# Fitting a minibinder to the thioesterase YigI

This site on YigI, a medium/long-chain acyl-CoA thioesterase from Alteromonadales, sets greasy phenylalanines and leucines beside charged glutamates and lysines. A binder has to cover the nonpolar surface without burying charges unpaired.

Target sequence: MSDNKSLTPEQLAEFVIEFFQTSMPFNQALGFQIETLADHEVQIRMPWSNMLMGNPVHKILHGGATAAILDTVGSVVALMYGIKQLKPEDVEDFKNTLANNGTIDMRVDYLRPGKGEEFVATASVIRRGRRVAVCRMELHNEQGQHIASGTGTYLVG

Starting binder, 76 residues: MLSREERKEILRREFRRALDEEKAKGDGSEREEEVYAAAVELQEIVLDLVLEGIISEEEARRFGRNLLRRLRRAAQ

This is the structural model for those sequences.
Amino acid sequence: MSDNKSLTPEQLAEFVIEFFQTSMPFNQALGFQIETLADHEVQIRMPWSNMLMGNPVHKILHGGATAAILDTVGSVVALMYGIKQLKPEDVEDFKNTLANNGTIDMRVDYLRPGKGEEFVATASVIRRGRRVAVCRMELHNEQGQHIASGTGTYLVG
Amino acid sequence: MLSREERKEILRREFRRALDEEKAKGDGSEREEEVYAAAVELQEIVLDLVLEGIISEEEARRFGRNLLRRLRRAAQ
């Protein structure tokens, strides 16, 4: 269809952000605010809420919430990288890229107790194979303290 | 009973109605028309997910409205 010339990689990226941010109840419940950054990075901000509490004695992030934000920012940056490889007029290739996106594995290193009023995860692609991307992810609190790091391998198409 | 294609067309019309309501909150510019066209085309991707039962109709309508708002902001 000649109409596909109206879709840009930037518009497809906005679709992905909306899909991950507001169409997934778990991501919505965690309060993820997703945006792309320059140079093919993705950022997620997650304000503190009591639902995120793991250890109630010290008001510390649940380790599962840390893993969830790292996995999500890794998945999104991998998908964004895959989108930039698409031909502009190929909506079916975009559909397949989205459907085939998935986590192969992820390692999380918990570096500091997750204290803060807002958590900021960032990710970038550090290695690209033909159908996979290796991503590096970092989590900081609003004061810039380093909470956790992750490395993940994601299917991208 | 309705065929898959008949069900898909009914959903397409309902989702278009929701997008039209959100478009009406825009400024009526040519840029708004371009943003609307992109949102309509991208929502086609979600129709199949609804037909497969993967997401609900309400989630798909909310998705469409939010996408249009997002594209509008990005175009400014």

All structures and outcomes here come from computational prediction rather than measurement. Each candidate modifies the parent, the best design so far. Swapped residues are always the binder's, and the partners they contact are the target's.

## 1. Arg62Ser+Leu67Met+Ala74Gln

What do these three swaps in helix 3 do?

Result: The predicted effect is negative. In the parent, Leu67 rests on target Phe15, Ala74 meets Glu14, and Arg62 grazes Thr22 and Gln28. The candidate cannot be placed reliably, so its contacts offer no explanation.

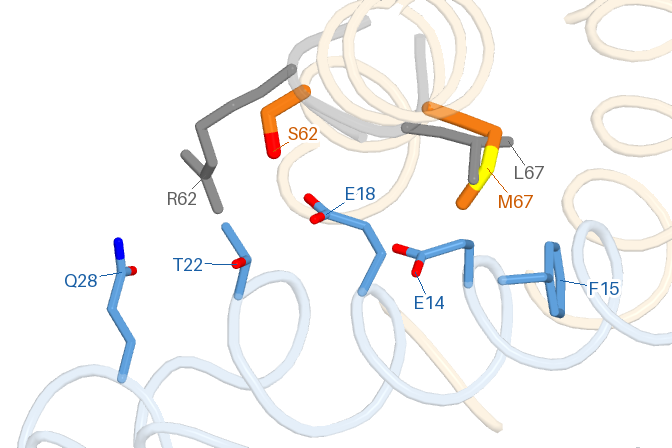
Leu67Met and Arg62Ser, old side chains gray and new ones orange, with target Phe15, Glu18 and Thr22 in blue. These views use one predicted model apiece and draw its polar contacts as dashes; the description keeps to bonds found in a majority of the models.

## 2. Leu42Ile+Phe63Tyr

Does shifting a branch in helix 2 and adding a hydroxyl in helix 3 matter?

Result: The prediction is negative, with no dependable binding position. Leu42 originally touches target Leu7 and Phe15, while Phe63 touches Phe15, Glu18 and Phe19. This largely nonpolar patch may be sensitive to shape or polarity.

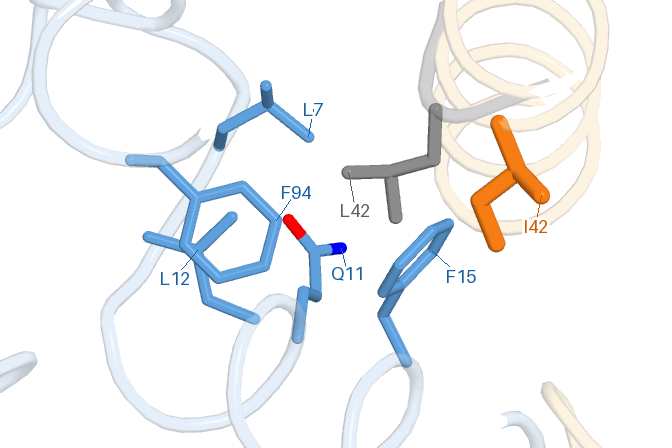
Leu42Ile overlaid on the parent's pose, near target Leu7, Phe15 and Phe94.

## 3. Leu42Phe+Asn66Leu+Leu71Phe

How do two new rings and a leucine fare?

Result: Their predicted effect is negative, and placement is uncertain. Leucine cannot reproduce Asn66's side-chain hydrogen bond to target Glu18. The rings may also crowd Leu7 and Phe15 from position 42, or Gln11 and Glu14 from 71.

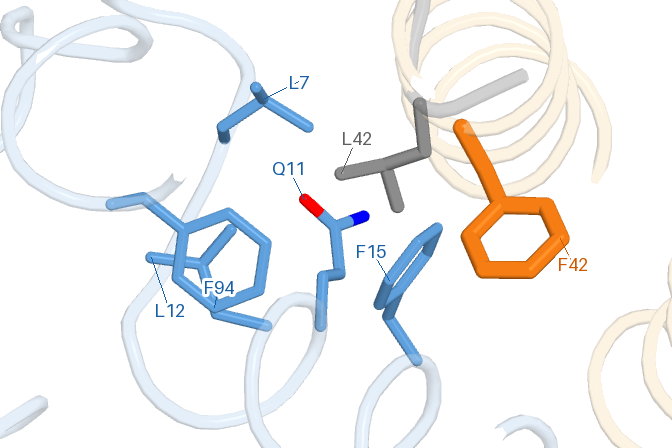
Leu42Phe overlaid on the parent's pose, beside target Leu7, Leu12 and Phe15.

## 4. Glu41Gln+Leu51Pro

What follows from an amide in helix 2 and a proline in the next loop?

Result: The predicted effect is strongly positive, and this candidate becomes the parent. Glu41 lies against target Leu7, whereas Gln41 only brushes Asp3, Lys5, Leu7 and Val91. Position 51 has no lasting contact in either design. Removing a charge near Asp3 or stiffening the loop might help, but the contacts do not explain the gain.

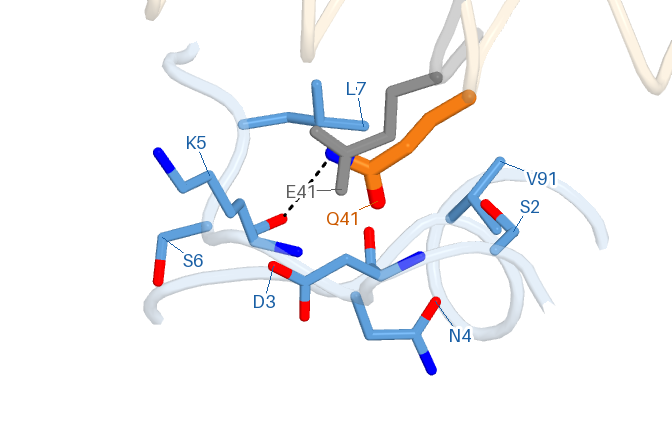
Glu41Gln with target Asp3, Lys5, Leu7 and Val91.

## 5. Leu49Asp+Leu67Ala+Leu71Met

What happens when three leucines across helices 2 and 3 are replaced?

Result: The prediction is strongly negative, with no reliable pose. The leucines cover target Phe19, Phe15 and Gln11, respectively. Aspartate would bring charge against an aromatic ring, and alanine probably leaves a gap.

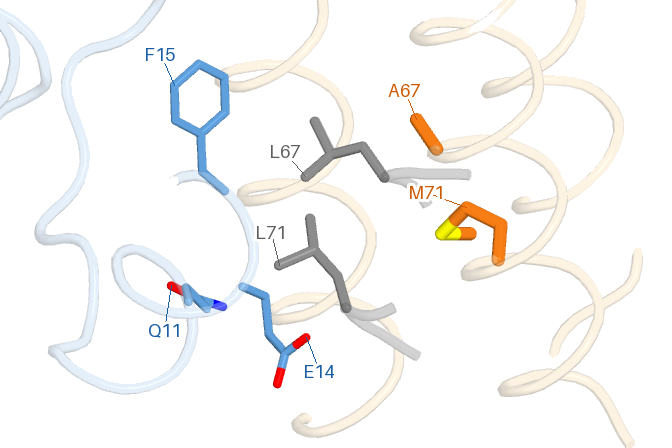
Leu71Met and Leu67Ala overlaid on the parent's pose, with target Gln11, Glu14 and Phe15.

## 6. Gln41Ile+Ile45Trp+Arg70Ile

How does a greasier binder perform?

Result: The computed effect is strongly negative. Ile70 still touches target Glu14 and Glu18 but loses both of arginine's salt bridges, a plausible cost. Trp45 gains Leu7 and Leu12 while losing Phe94, and Ile41 settles on Leu7. Elsewhere, binder Leu42 leaves Phe94 and binder Leu67 leaves Phe15.

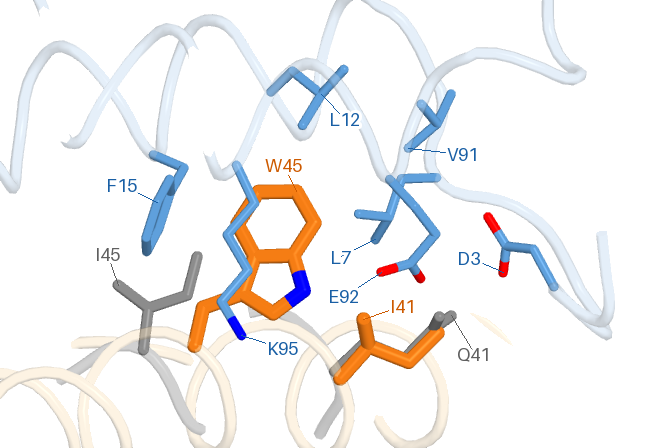
Ile45Trp and Gln41Ile among target Leu7, Leu12, Phe15, Val91 and Lys95.

## 7. Gln41Glu+Arg70Tyr+Leu71Gly

What if glutamate returns while the end of helix 3 changes?

Result: A strongly negative effect is predicted, and the binder's position is unresolved. Tyrosine lacks the charge that pairs Arg70 with target Glu14 and Glu18. Glycine removes the side chain touching Gln11 and may loosen the helix.

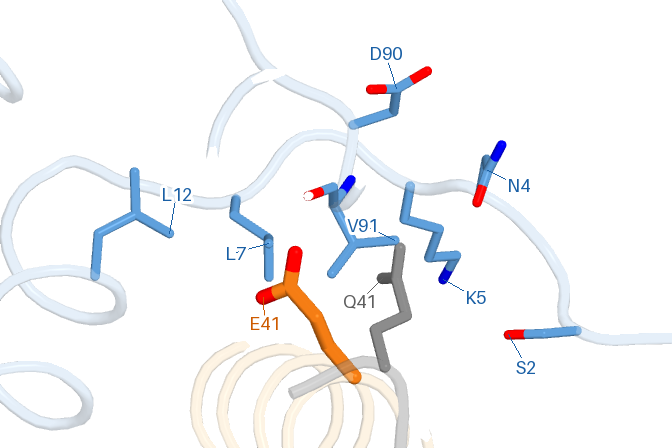
Gln41Glu overlaid on the parent's pose, near target Lys5, Leu7 and Asp90.

## 8. Gln41Tyr+Leu42Met+Ala74Gly

What comes of longer side chains in helix 2 and glycine in helix 3?

Result: The predicted effect is strongly negative. Tyr41 lies on target Leu7 and Val91, Met42 trades Phe94 for Gln11, and Gly74 loses Glu14. Binder Ile45 also loses Val91. New contacts form with target Leu98, Phe19 and Thr22, so added contacts alone do not ensure improvement.

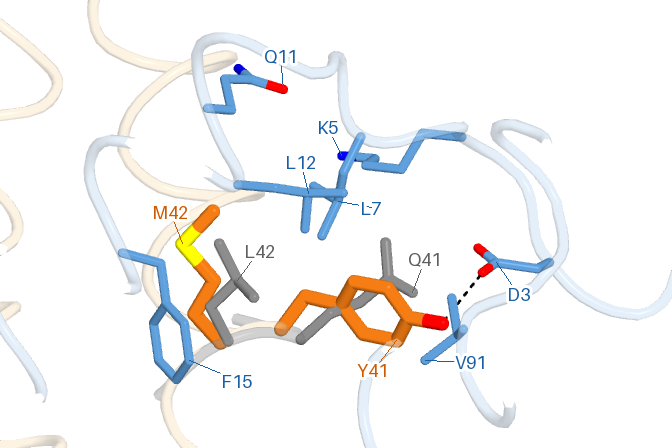
Leu42Met and Gln41Tyr with target Leu7, Gln11, Phe15 and Val91.

## 9. Leu42Asp+Val46Leu+Leu71Tyr

How does an acid in helix 2 fare alongside two larger residues?

Result: The prediction is strongly negative. The parent's residues meet target Leu7, Gln11, Phe15 and Phe94, but this candidate sits differently. Asp42 hydrogen-bonds to the backbone of Arg130 and Arg131, Leu46 skims Val134 and Thr153, and Tyr71 meets Arg131. The original nonpolar patch probably disfavors a buried acid.

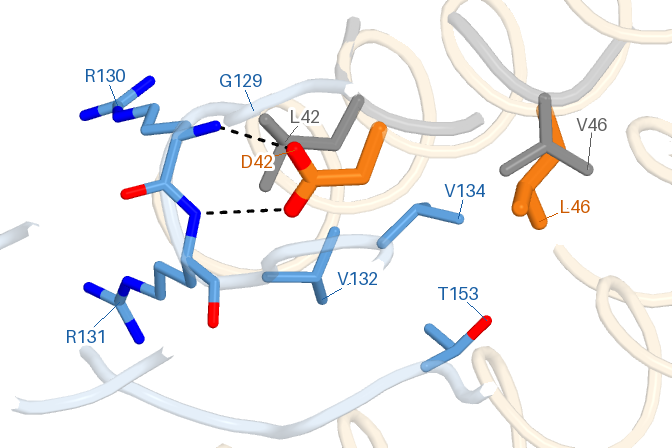
Leu42Asp and Val46Leu, with the parent overlaid on the new pose, near target Arg130, Arg131 and Val134.

## 10. Glu9Arg+Val46Tyr+Arg62Lys

What does one swap in each helix produce?

Result: The predicted effect is positive, and all three carry forward. Tyr46 keeps valine's contact with target Phe15, Lys62 rests on Thr22 where arginine grazed Gln28, and position 9 stays off the interface. Binder Gln41 gains Leu7 and binder Leu49 gains Phe15 and Lys95, although Leu42 loses target Phe94. An aromatic ring may suit Phe15, but its contribution is not isolated.

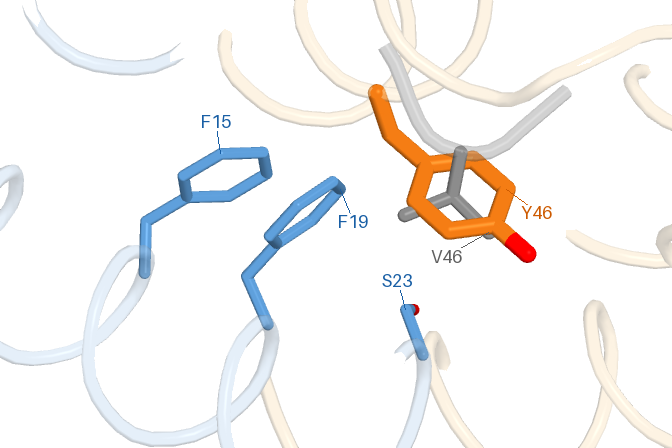
Val46Tyr beside target Phe15, Phe19 and Ser23.

## 11. Gln43Phe+Gly53Glu+Leu67Met

How does Met67 fare with companions in helix 2 and the loop?

Result: The computed effect is positive, making this the parent. Met67 retains target Phe15 and adds Glu18, perhaps through its flexible reach. Binder Tyr46 gains Phe19 and Ser23, while binder Phe63 loses Phe19. Positions 43 and 53 make no persistent contact, though indirect effects are possible. Leu67Met also appears in unsuccessful candidate 1, so a group's outcome cannot be assigned to one member.

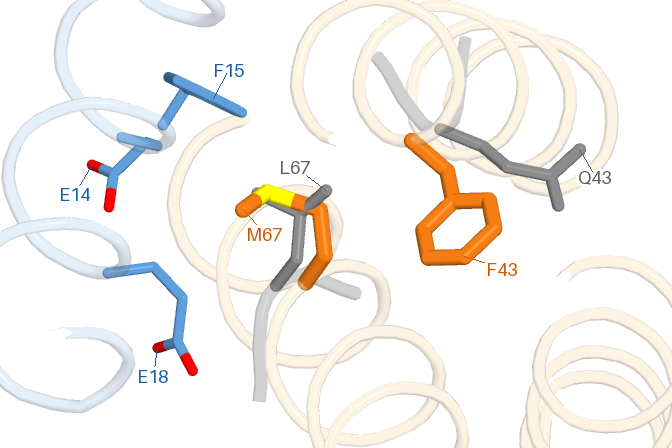
Leu67Met and Gln43Phe with target Glu14, Phe15 and Glu18.

## 12. Gln41Asp+Lys62Phe+Asn66Lys

What does redistributing charge across helices 2 and 3 do?

Result: Its predicted effect is strongly negative. Asp41 keeps target Leu7 and adds Met1, but lacks the hydrogen bond that Gln41 now makes to the Lys5 backbone. Phe62 keeps Thr22, and Lys66 replaces a hydrogen bond to Glu18 with a salt bridge. The shorter, charged residue at 41 may outweigh that new pairing.

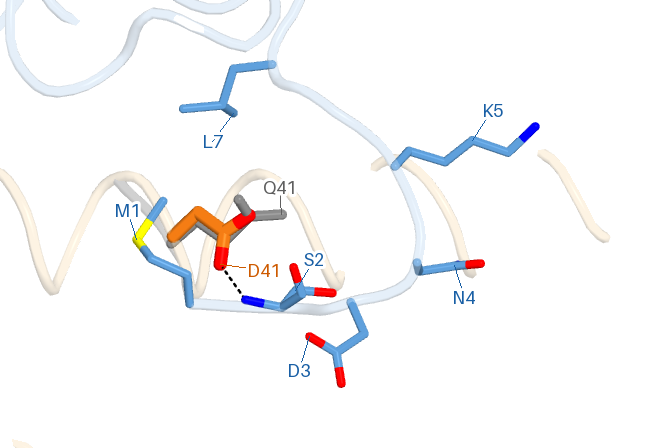
Gln41Asp near target Met1, Asp3, Lys5 and Leu7.

## 13. Ala38Glu+Met67Leu+Leu71Ile

What if helix 2 gains an acid and two nonpolar residues in helix 3 change shape?

Result: The prediction is strongly negative. Glu38 adds a hydrogen bond to alanine's partner, target Gln11. However, Leu67 only brushes Glu14, Phe15 and Glu18, and Ile71 loses Gln11 and Glu14. Looser packing along helix 3 is a likely cost.

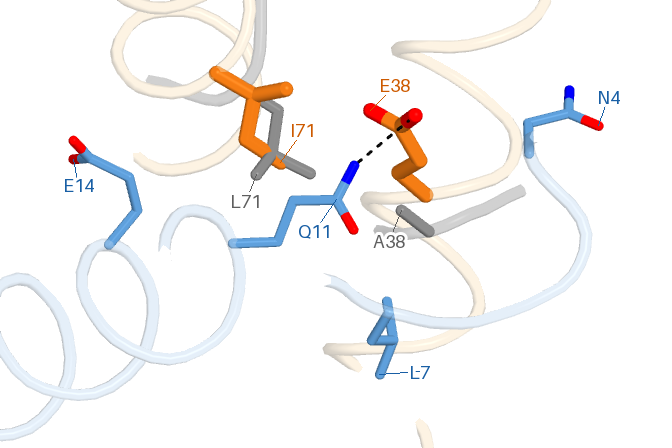
Ala38Glu and Leu71Ile with target Leu7, Gln11 and Glu14.

## 14. Ala37Arg+Phe63Leu+Arg70Met

What happens when helix 2 gains an arginine and helix 3 loses one, along with a ring?

Result: A strongly negative effect is computed. Met70 touches target Glu14 and Glu18 without salt bridges and loses Ile17. Leu63 shifts from Phe15 to Glu18, while Arg37 loses alanine's faint touch on Asp3. Binder Leu49, Met67 and Leu71 also shed contacts. Both charge pairing and packing probably suffer.

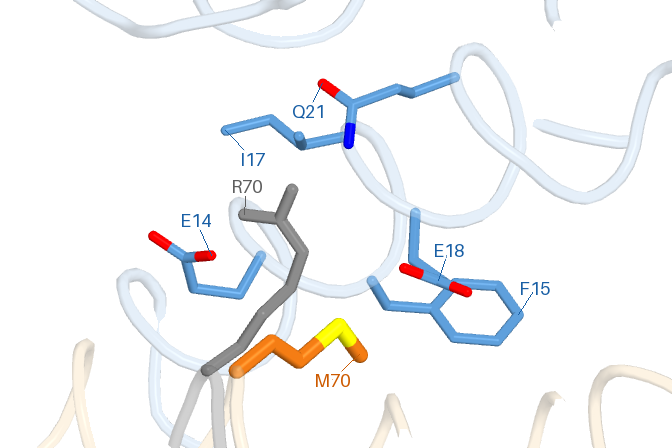
Arg70Met facing target Glu14, Ile17 and Glu18.

## 15. Gln41Met+Leu42Val

How do these neighboring swaps in helix 2 turn out?

Result: The predicted effect is negative. Met41 lies along target Lys5, Ser6 and Leu7 but cannot supply glutamine's hydrogen bond. Val42 retains Leu7 and Phe15, though its smaller side chain may fill the space less well.

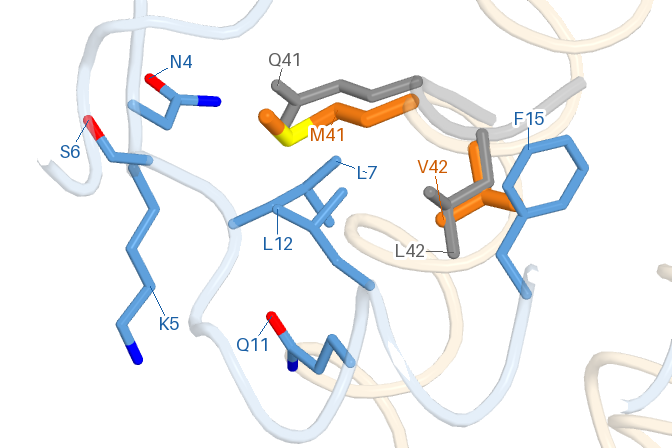
Gln41Met and Leu42Val beside target Lys5, Ser6, Leu7 and Phe15.

## 16. Ala37Tyr+Ala38Gln+Arg70Lys

What follows from enlarging two alanines in helix 2 and exchanging basic residues in helix 3?

Result: The prediction is strongly negative. Tyr37 reaches target Lys5, and Gln38 adds Leu7 and a hydrogen bond to Gln11. Lys70 keeps the Glu18 salt bridge but loses Glu14 and Ile17, and binder Ala74 also leaves Glu14. Arginine's broad guanidinium group may span both acids better than lysine's amine.

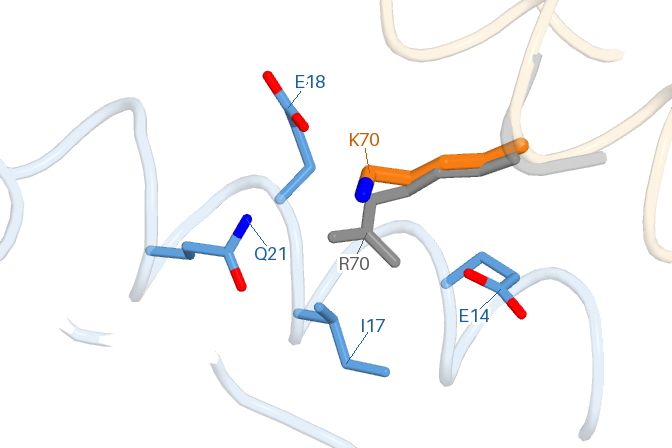
Arg70Lys with target Glu14, Ile17 and Glu18.

## 17. Leu49Trp+Val50Phe+Lys62Gln

How do rings at the end of helix 2 and in the loop fare with a neutral residue 62?

Result: Their predicted effect is strongly negative. Trp49 gains target Phe19 and a hydrogen bond to the Leu98 backbone, but gives up Phe15 and Lys95. Phe50 keeps valine's partner, Phe19, and Gln62 loses Thr22. The added bulk may fit this surface poorly.

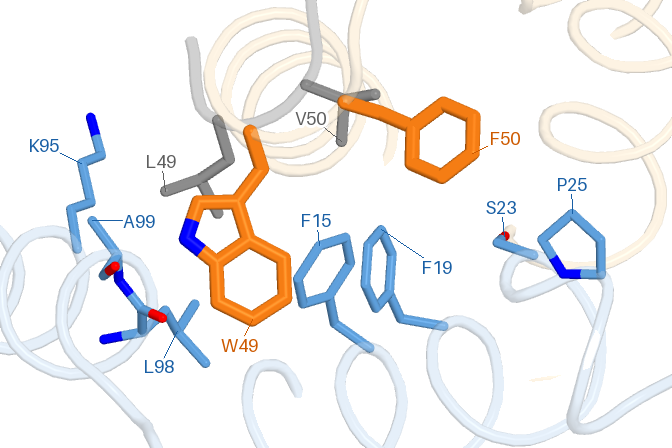
Leu49Trp and Val50Phe among target Phe15, Phe19, Lys95 and Leu98.

## What this target wants

Candidate 11 is the best design, with a strongly positive predicted effect relative to the start. It carries Glu9Arg+Glu41Gln+Gln43Phe+Val46Tyr+Leu51Pro+Gly53Glu+Arg62Lys+Leu67Met.

Final sequence: MLSREERKRILRREFRRALDEEKAKGDGSEREEEVYAAAVQLFEIYLDLVPEEIISEEEARKFGRNMLRRLRRAAQ

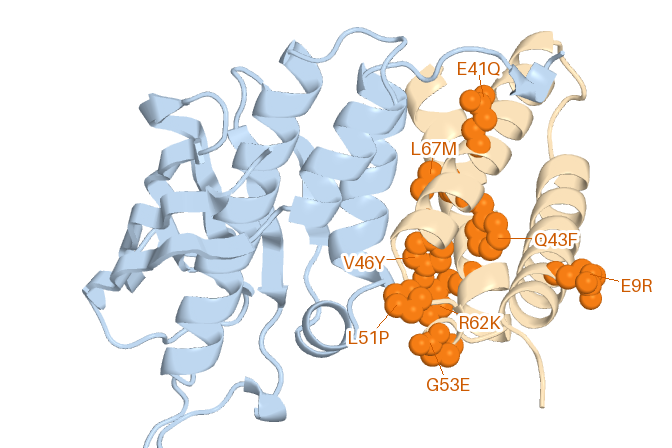
The final complex, target pale blue and binder pale orange, with side chains changed from the start as orange spheres.

The predictions favor a nonpolar core around target Phe15, built from binder Leu42, Ile45, Leu49 and Met67 and the rings of Tyr46 and Phe63. Ile45 extends this core to target Val91 and Phe94, while binder Tyr46 and Val50 cover Phe19.

At the rim, they favor matched polar groups: arginine at 70 spanning target Glu14 and Glu18, and neutral amides at 41 and 66 bonding to the Lys5 backbone and Glu18, respectively. Binder Glu34 and Asp48 pair with target Lys5 and Lys95.

Candidates fare worse in prediction when they put acids in the core, place tryptophan at 45 or 49, introduce glycine into helix 3, or replace Leu42, Arg70 or Leu71. Because swaps always come in groups, these preferences remain inferences.